Mutating an antibody Fv against a DUF3221 protein

The target is a DUF3221 domain-containing protein from Alkalibacillus.

Target sequence: MKKVIVFMIITVPLSGCGQSNQNVEDVQKVHEGTIVDKRERHDGTLQFLLVSNVEEEEIQDKSEEELISLAQDEDGAYYSVNDEKFDELSIGQKVEVIWNGNQEESNPPQRMADMIETISNP

Starting antibody, with its heavy chain (HC) and light chain (LC) each numbered sequentially: VH: EVQLQQPGPVLVKPGASVRMSCKASGYTFTSGVMNWVKQSHGKSLEWIGIIRPSRGTTKYNQKFKGKATLTVDTSSSTAYMELNSLTSEDSAVYYCTRTERSEVGFTDNMYWGQGTSVTVSS VL: DVVLTQTPLSLPVNIGDQASISCKSTKSSEDDYGDNYLDWYLQKPGQSPQLLIYLASKRYSGVPDRFSGSGSGTDFTLKISRVEAEDLGVYYCFQYLETSTFGSGTKLEIK

A model of the two together, with the target as the first chain:
Amino acid sequence: MKKVIVFMIITVPLSGCGQSNQNVEDVQKVHEGTIVDKRERHDGTLQFLLVSNVEEEEIQDKSEEELISLAQDEDGAYYSVNDEKFDELSIGQKVEVIWNGNQEESNPPQRMADMIETISNP
Amino acid sequence: EVQLQQPGPVLVKPGASVRMSCKASGYTFTSGVMNWVKQSHGKSLEWIGIIRPSRGTTKYNQKFKGKATLTVDTSSSTAYMELNSLTSEDSAVYYCTRTERSEVGFTDNMYWGQGTSVTVSS
Amino acid sequence: DVVLTQTPLSLPVNIGDQASISCKSTKSSEDDYGDNYLDWYLQKPGQSPQLLIYLASKRYSGVPDRFSGSGSGTDFTLKISRVEAEDLGVYYCFQYLETSTFGSGTKLEIK
């Protein structure tokens, strides 16, 4: 599966500014994979773990630690999403995520999902 | 603009309960989380707990389990905290605060109410 | 049971001085990914707290570059390279990995 990488210019809403930069047309990055885990961090951030090139059978019965190790090996990343999208997503689902190219340097990296397109359901 | 409106000072008797509000505006109330924070003596801050308005789910600092109860009314975009069995040690300023945290190199959106001063005296 | 100990508790300074505040935690703020879940807040007199630094070292929007955060694991430092009058108040560290805990506070005040 070839990936088309398009960079998206990031917009960040700033408190007290009242404006976000809505020009996102030129920079987008694309990540295709399988949702292997969903989590809520202690601070309330909702995330899913997306891993490229894995089959649903490879994720069954794995601990969180094992899924993180898989993500480190197989082009995985955490994506933060809002409440509505988080509720719509299922483990085992294949999706294409559009993100803006900014990430934490952790491994797996943490990113914000700008758009999520379903490829297939489990 | 995001605003978190909290009521002005309240005076309550020992042994009573108090319920204070945090009315949110300027964002989608059911997206993200609301935290509550206690400040005694103007110098110390204590995290009380967090509520997710979309689900009504809560997590509490162990110190405040049984003391504080967090609820929401999504139809009025209002979060509530009730404190029971008040003693003089509960005299403090209580803040609600909203955080949308981005893990990927971005500015978090952080908003604080102005605080409600609670004085417990006979 | 996480405790965050700040030193000093009171830091008298002159305008233009460098200031340094330590935060030490009894439990690591670092997750399995290498991120440190530690914030710094400033509470100016009569105001609600405001976020300065998140994830140990990242400045919140609009925070001047004279503020910097560093450290990892259990040991963190906030530095102010040249103190201005608007920087006076109480500084708190805050850990939010597995529990949410504020530090004891450091009052920055004019000498």
């Amino acid at each position: 599966m070839k990936k088309v990488i398009v960079f998206m210019i990031i917009t960040v809403p700033l408190s007290g500014c009242g404006q976000s930069n809505q020009n996102v047309e030129d920079v987008q990055k694309v990540h295709e994979g399988t949702i292997v885990d969903k989590r809520e961090r202690h601070d309330g951030t909702l995330q899913f773990l997306l891993v490229s090139n894995v089959e649903e059978e490879e994720i069954q019965d794995k601990s969180e630690e094992e899924l993180i190790s898989l993500a480190q090996d197989e082009d995985g990343a955490y994506y933060s999403v809002n409440d509505e999208k988080f509720d719509e997503l299922s483990i085992g689902q294949k999706v294409e995520v559009i993100w803006n190219g900014n990430q934490e340097e952790s491994n797996p990296p943490q990113r914000m999902a700008d758009m999520i397109e379903t490829i297939s359901n489990p | 603009e995001v605003q978190l409106q909290q009521p002005g000072p309240v005076l309550v008797k020992p042994g009573a309960s108090v319920r204070m509000s945090c009315k949110a505006s300027g964002y989608t109330f059911t997206s993200g989380v609301m935290n509550w924070v206690k400040q005694s003596h103007g110098k110390s801050l204590e995290w009380i707990g967090i509520i997710r308005p979309s689900r009504g789910t809560t997590k509490y600092n162990q110190k405040f389990k049984g003391k504080a109860t967090l609820t929401v009314d999504t139809s009025s975009s209002t979060a509530y905290m009730e404190l029971n069995s008040l003693t003089s040690e509960d005299s403090a300023v209580y803040y609600c605060t909203r955080t949308e945290r981005s893990e990927v190199g971005f500015t978090d959106n952080m908003y604080w109410g102005q605080g409600t001063s609670v004085t417990v005296s006979s | 049971d996480v405790v965050l100990t700040q030193t000093p508790l009171s830091l008298p300074v002159n305008i233009g001085d460098q200031a340094s505040i330590s935060c030490k935690s009894t439990k690591s703020s670092e997750d399995d990914y290498g991120d440190n879940y530690l914030d710094w807040y400033l509470q100016k007199p009569g105001q609600s707290p405001q976020l300065l630094i998140y994830l140990a070292s990242k400045r919140y929007s609009g925070v001047p570059d004279r503020f910097s955060g560093s450290g990892s694991g259990t040991d963190f430092t906030l530095k102010i390279s040249r103190v201005e009058a608007e920087d006076l108040g109480v500084y708190y560290c805050f850990q939010y990995l597995e529990t949410s805990t504020f530090g004891s506070g450091t009052k920055l005040e004019i000498k």

All structures and binding outcomes described here are computed predictions, and none has been measured.

Trial 1. Mutating S to R at HC position 31 leaves the modelled interface about as good as before. HC S31 only grazes target N82 and D83, while arginine rests against N82 and forms a salt bridge with target E84. The pose also shifts, and the new bridge brings no net gain, so the starting design stays.

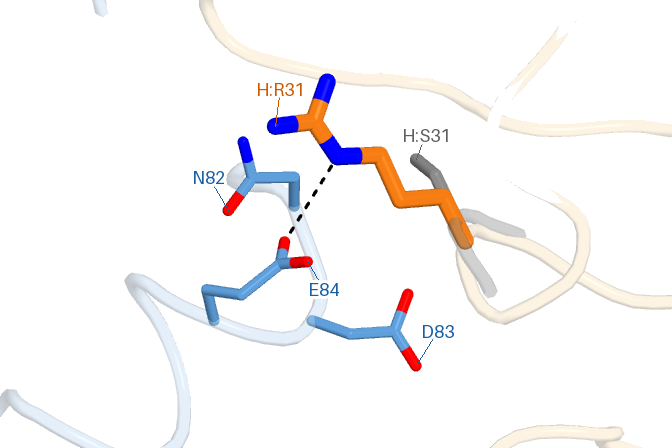
S to R at HC position 31, with the old side chain in gray, the new one in orange and target N82, D83 and E84 in blue. The close-ups each come from a single predicted structure, whose polar contacts are dashed; the discussion ignores those that don't recur across predictions.

Trial 2. Together, R to N at HC position 52, E to F at HC position 103 and Y to N at LC position 33 are strongly disfavored by the calculation. HC R52 bridges to target E40 and D83, LC Y33 lies against target I68 and N107, and HC E103 has no stable partner. The variant cannot be placed reliably, so the loss of arginine's charge is only a likely cause.

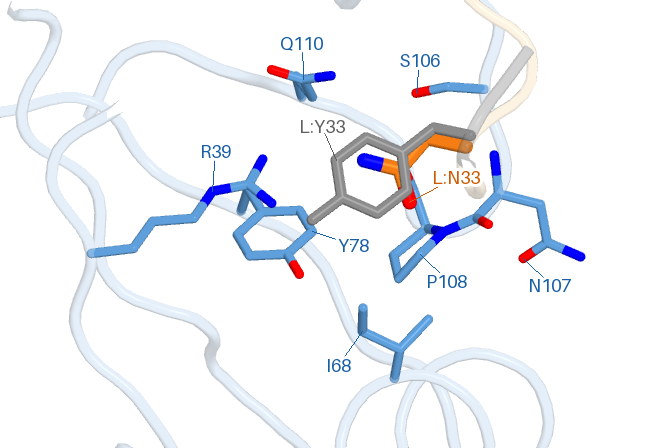
Y to N at LC position 33, near target I68, Y78 and N107.

Trial 3. With E to T at HC position 103, N to A at HC position 109, Y to D at LC position 37 and S to T at LC position 100, the modelled interface deteriorates. LC D37 gains a salt bridge to target R41 but lacks tyrosine's hydrogen bond to target Q110. In the shifted pose, target H42 loses its hydrogen bonds to LC S100, LC E98 and HC K59, which may outweigh the gain.

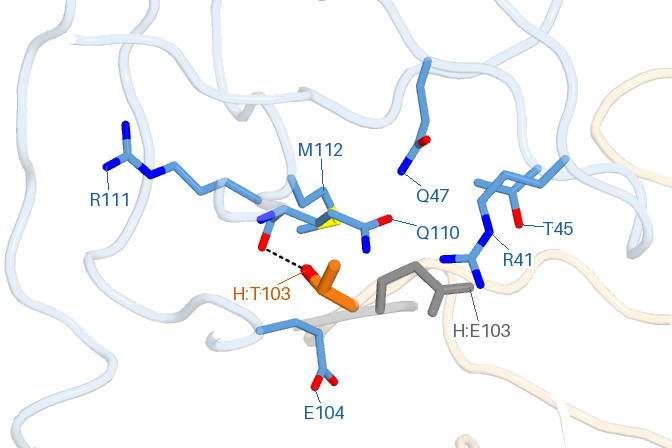
E to T at HC position 103, with target R41, T45 and M112.

Trial 4. The HC takes S to N at position 54, V to Q at position 104, F to S at position 106 and N to M at position 109, and the calculation heavily disfavors the result. Originally, HC S54 hydrogen-bonds to target D83, HC V104 meets target Q110 and R111, and HC F106 meets target N102. No dependable pose emerges to show which change matters.

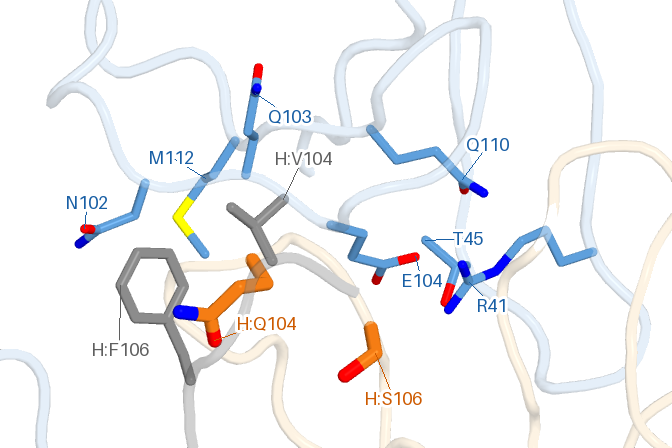
V to Q at HC position 104 and F to S at HC position 106, near target N102, E104 and Q110.

Trial 5. On its own, R to D at HC position 52 is strongly disfavored by the calculation. Besides pairing with target E40 and D83, the arginine hydrogen-bonds to the backbone of target G44 and leans on L46. The variant's pose is uncertain, but a short, negative side chain would probably lose these contacts and repel the acids.

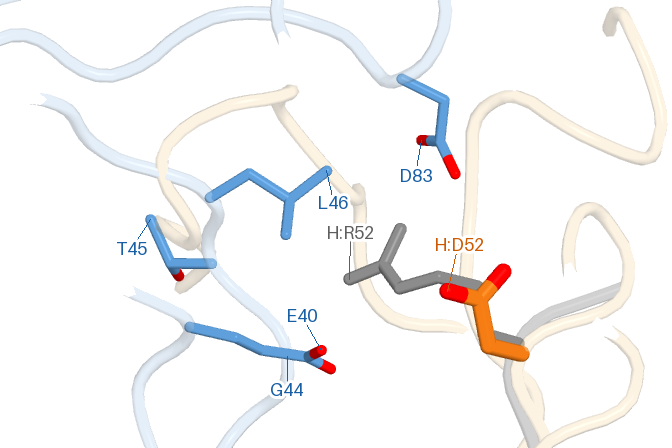
R to D at HC position 52, overlaid on the earlier pose beside target E40, G44 and D83.

Trial 6. Combining R to D at HC position 55, D to Y at LC position 31 and Y to F at LC position 33 makes the modelled interface deteriorate sharply. HC R55 pairs with target D87, so charge reversal is a plausible cause. Without a trustworthy pose, the LC mutations near target Q110 and N107 remain suspects too.

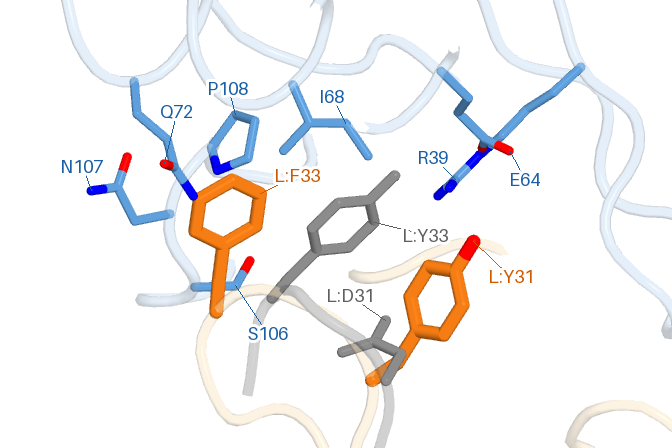
D to Y at LC position 31 and Y to F at LC position 33, overlaid on the earlier pose near target I68 and N107.

Trial 7. The calculation favors F to V at HC position 106. The ring rests against target N102, whereas valine makes no lasting contact, so the contacts do not explain the gain. This variant becomes the best design so far.

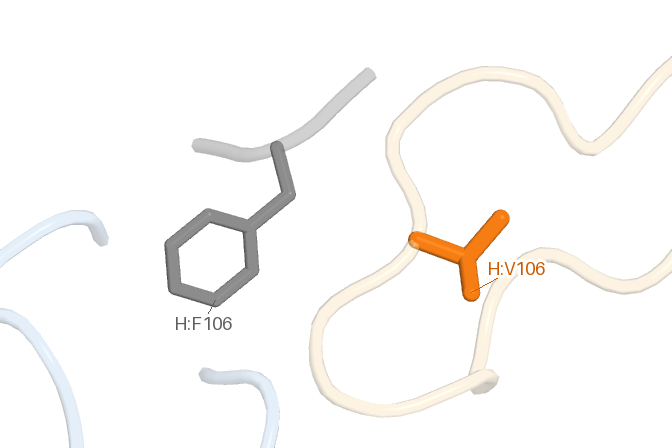
F to V at HC position 106, with the old binder overlaid on the new pose and no target residue close enough to draw.

Trial 8. After S to R at HC position 31, S to L at HC position 102, E to Y at HC position 103 and Y to T at LC position 33, the modelled interface improves. HC R31 again bridges to target E84. Where serine sat against target S80, HC L102 makes a backbone hydrogen bond and reaches the hydrophobic target V81 and M112. HC Y103 touches only lightly, and LC T33 trades target I68 for Y78. Added nonpolar contact may help, though no mutation is isolated. All four are carried forward.

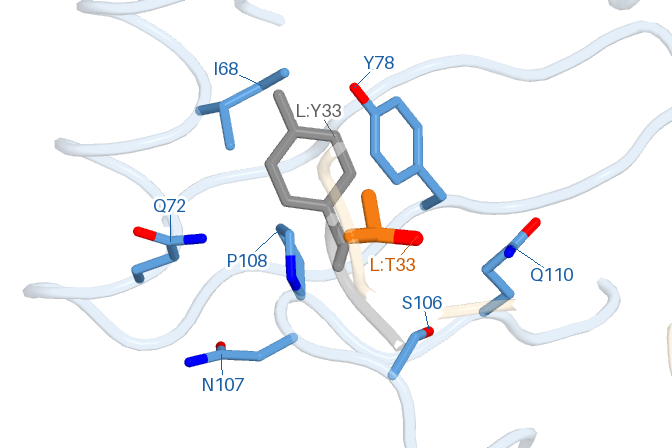
Y to T at LC position 33, with target I68, Y78, N107 and P108.

Trial 9. On the HC, R to G at position 55, R to K at position 101 and L to T at position 102 are heavily disfavored by the calculation. Lysine preserves the salt bridge to target D43, but glycine loses the one to target D87, and threonine gives up target V81 and scarcely reaches M112. Those losses are the likelier explanation.

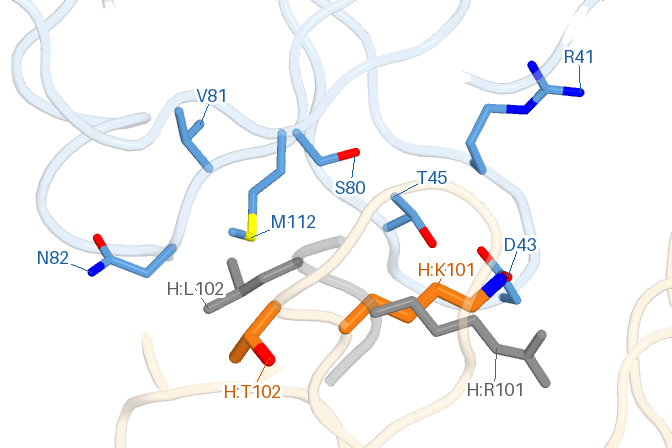
R to K at HC position 101 and L to T at HC position 102, near target D43, V81 and M112.

Trial 10. V to P at HC position 104, Y to F at LC position 37 and Y to L at LC position 96 are jointly favored by the calculation. Proline extends valine's contact with target E104 to Q103, Q110 and R111. LC F37 sheds tyrosine's hydrogen bonds but lies along target R41, H42 and D43, while LC L96 adds H42 to the existing D43 contact. A closer fit may compensate for the lost bonds. All three join the best design so far.

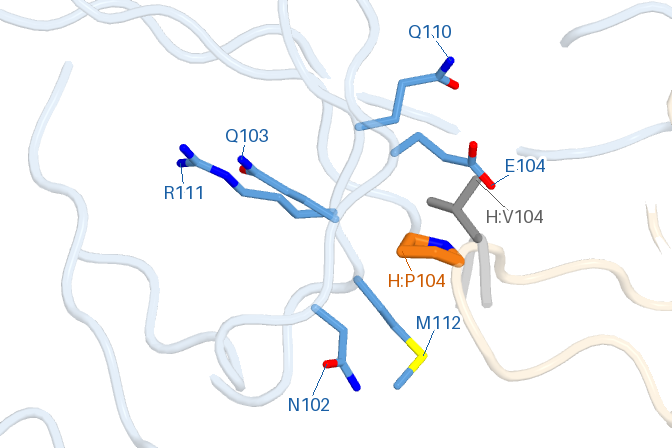
V to P at HC position 104, beside target Q103, E104, Q110 and R111.

Trial 11. With G to I at HC position 32, the modelled interface deteriorates severely. Glycine's backbone hydrogen bond to target D83 disappears, and isoleucine merely brushes that residue. A branched side chain probably keeps the backbone from approaching closely.

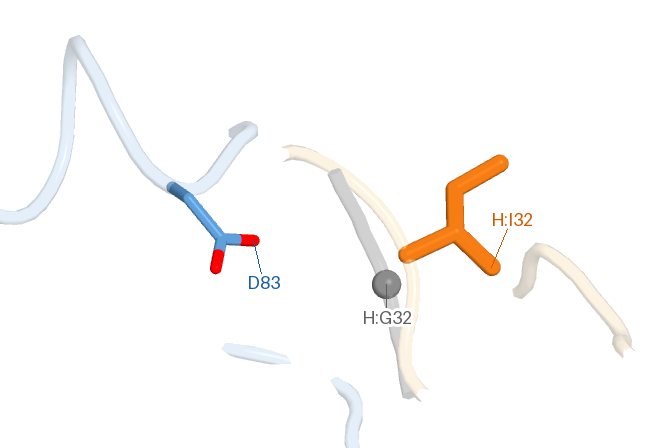
G to I at HC position 32, next to target D83.

Trial 12. R to M at HC position 52, Y to S at HC position 103 and D to Y at LC position 35 give a variant that the calculation strongly disfavors. In the best design so far, target R41 hydrogen-bonds to HC Y103 and pairs with LC D35. These links are presumably at risk, along with the HC R52 salt bridges, but the new pose is too uncertain to tell.

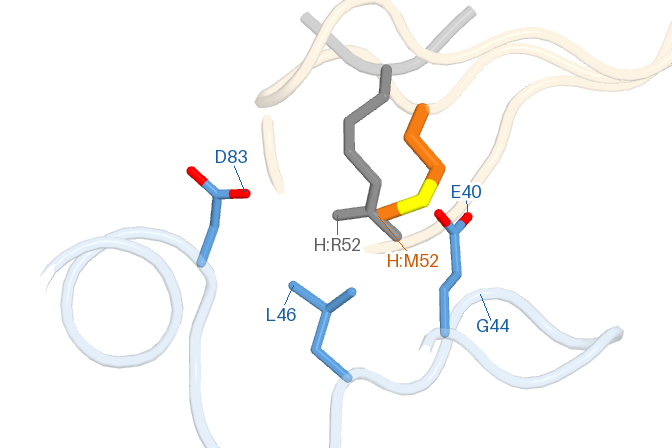
R to M at HC position 52, with target E40, G44, L46 and D83.

Trial 13. When the HC receives R to D at position 31, V to F at position 33, R to M at position 101 and L to P at position 102, the modelled interface deteriorates greatly. Salt bridges to target E84 and D43 vanish, as does the bond from HC G32 to target D83. New contacts along target D43 to L46 apparently cannot replace them on this acidic surface.

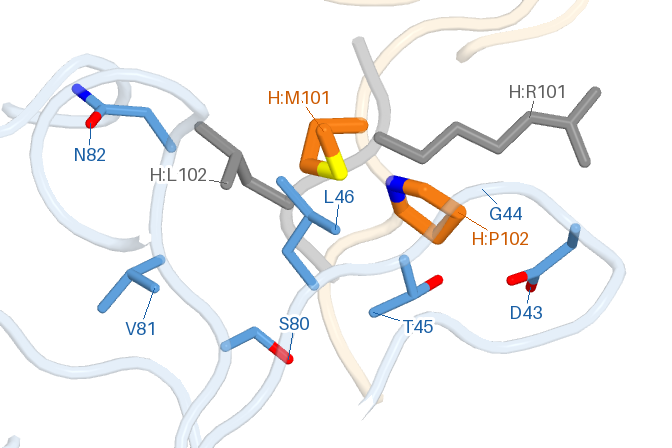
R to M at HC position 101 and L to P at HC position 102, near target D43, T45 and S80.

Trial 14. The set of V to H at HC position 33, R to Y at HC position 52 and D to R at LC position 32 is sharply disfavored by the calculation. LC R32 turns a like-charge encounter with target E64 into a salt bridge. However, HC Y52 engages only target E40, with no charge to offer, and HC R31 and G32 lose their bonds to target E84 and D83. These losses may mask a local benefit on the LC.

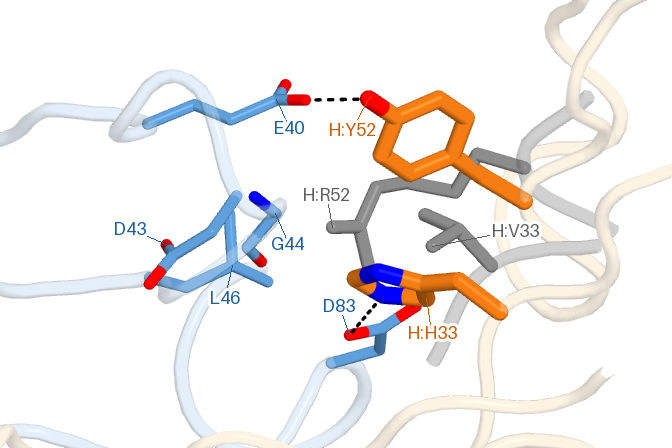
V to H at HC position 33 and R to Y at HC position 52, with target E40, G44 and D83.

Trial 15. Following S to L at HC position 54, Y to R at HC position 103, V to K at HC position 106 and F to Y at LC position 37, the modelled interface deteriorates. Leucine cannot reproduce serine's hydrogen bond to target D83. HC R103 meets target M112 but drops the bonds to target R41 and S80, and HC K106 loses valine's contact with M112. A restored bond from LC Y37 to target R41 seems insufficient to compensate.

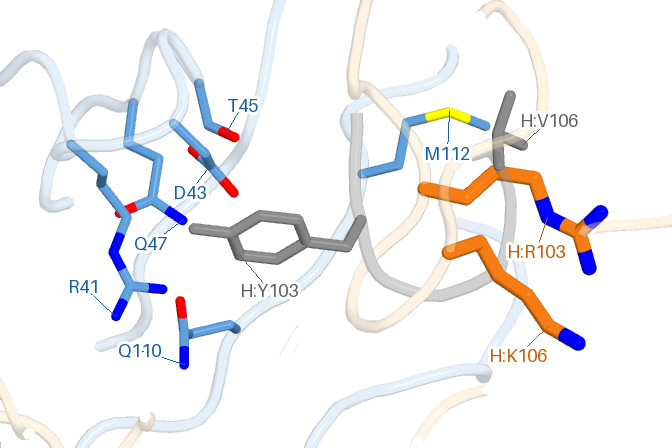
Y to R at HC position 103 and V to K at HC position 106, near target R41, T45 and M112.

Trial 16. R to P at HC position 52, D to S at LC position 31, F to Y at LC position 37 and K to R at LC position 58 are strongly disfavored by the calculation. No reliable pose results. Removing the charges of HC R52 and of LC D31, now paired with target R41, looks more disruptive than the two conservative mutations.

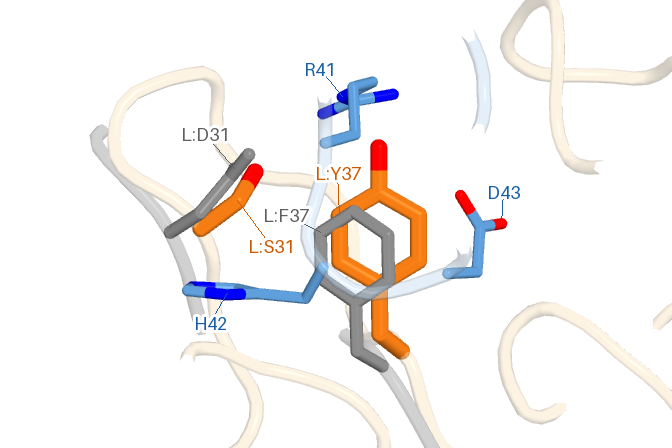
D to S at LC position 31 and F to Y at LC position 37, overlaid on the earlier pose beside target R41, H42 and D43.

Trial 17. For L to T at LC position 96, the calculation shows no clear preference. Threonine keeps leucine's contact with target H42 but loses D43, suggesting that the latter contact matters little here. Leucine is retained.

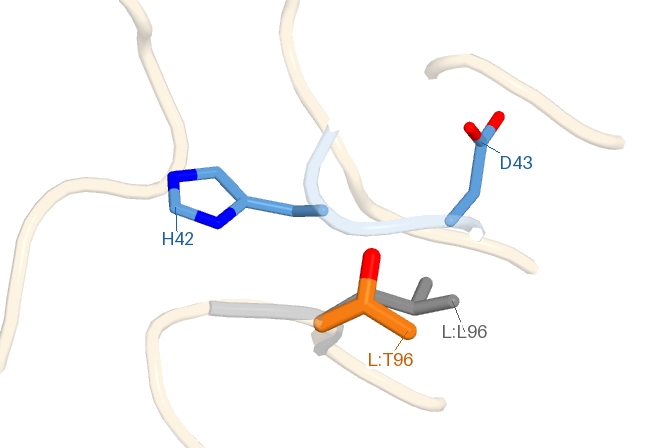
L to T at LC position 96, with target H42 and D43.

The overall best design comes from trial 10, and the calculation favors it greatly over the start. It carries the new residues HC R31, L102, Y103, P104 and V106, and LC T33, F37 and L96, and its interface is predicted with confidence.

Final sequence: VH: EVQLQQPGPVLVKPGASVRMSCKASGYTFTRGVMNWVKQSHGKSLEWIGIIRPSRGTTKYNQKFKGKATLTVDTSSSTAYMELNSLTSEDSAVYYCTRTERLYPGVTDNMYWGQGTSVTVSS VL: DVVLTQTPLSLPVNIGDQASISCKSTKSSEDDTGDNFLDWYLQKPGQSPQLLIYLASKRYSGVPDRFSGSGSGTDFTLKISRVEAEDLGVYYCFQLLETSTFGSGTKLEIK

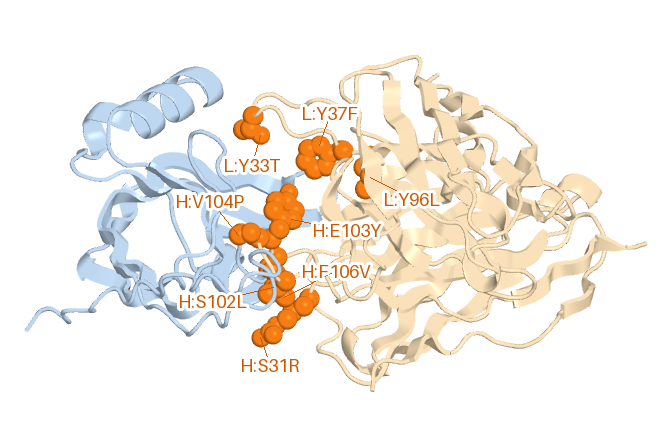
The final complex, with the target in pale blue, the binder in pale orange and side chains that differ from the start as orange spheres.

Against this target, the predictions favor positive HC side chains facing the acidic surface. The clearest case is HC R52, at target E40 and D83: every variant replacing it fares far worse, although only aspartate is tested alone. HC R55 and R101 pair with target D87 and D43, and HC R31 with target E84, though that mutation is neutral by itself. Beside target D83, the predictions favor glycine at HC position 32 and, less certainly, a small hydrogen-bond donor at HC position 54.

The favored design also sets nonpolar HC L102 against target S80 and V81, HC P104 against target E104 and Q110, and LC F37 and L96 against target H42. It surrounds target R41 with HC Y103 and the acidic LC D31 and D35. These preferences rest mostly on grouped mutations, while single ones show that HC position 106 prefers valine to phenylalanine and LC position 96 tolerates threonine. The predictions argue against removing or reversing the HC arginine charges, adding bulk at HC position 32, or gaining a salt bridge at the cost of established hydrogen bonds.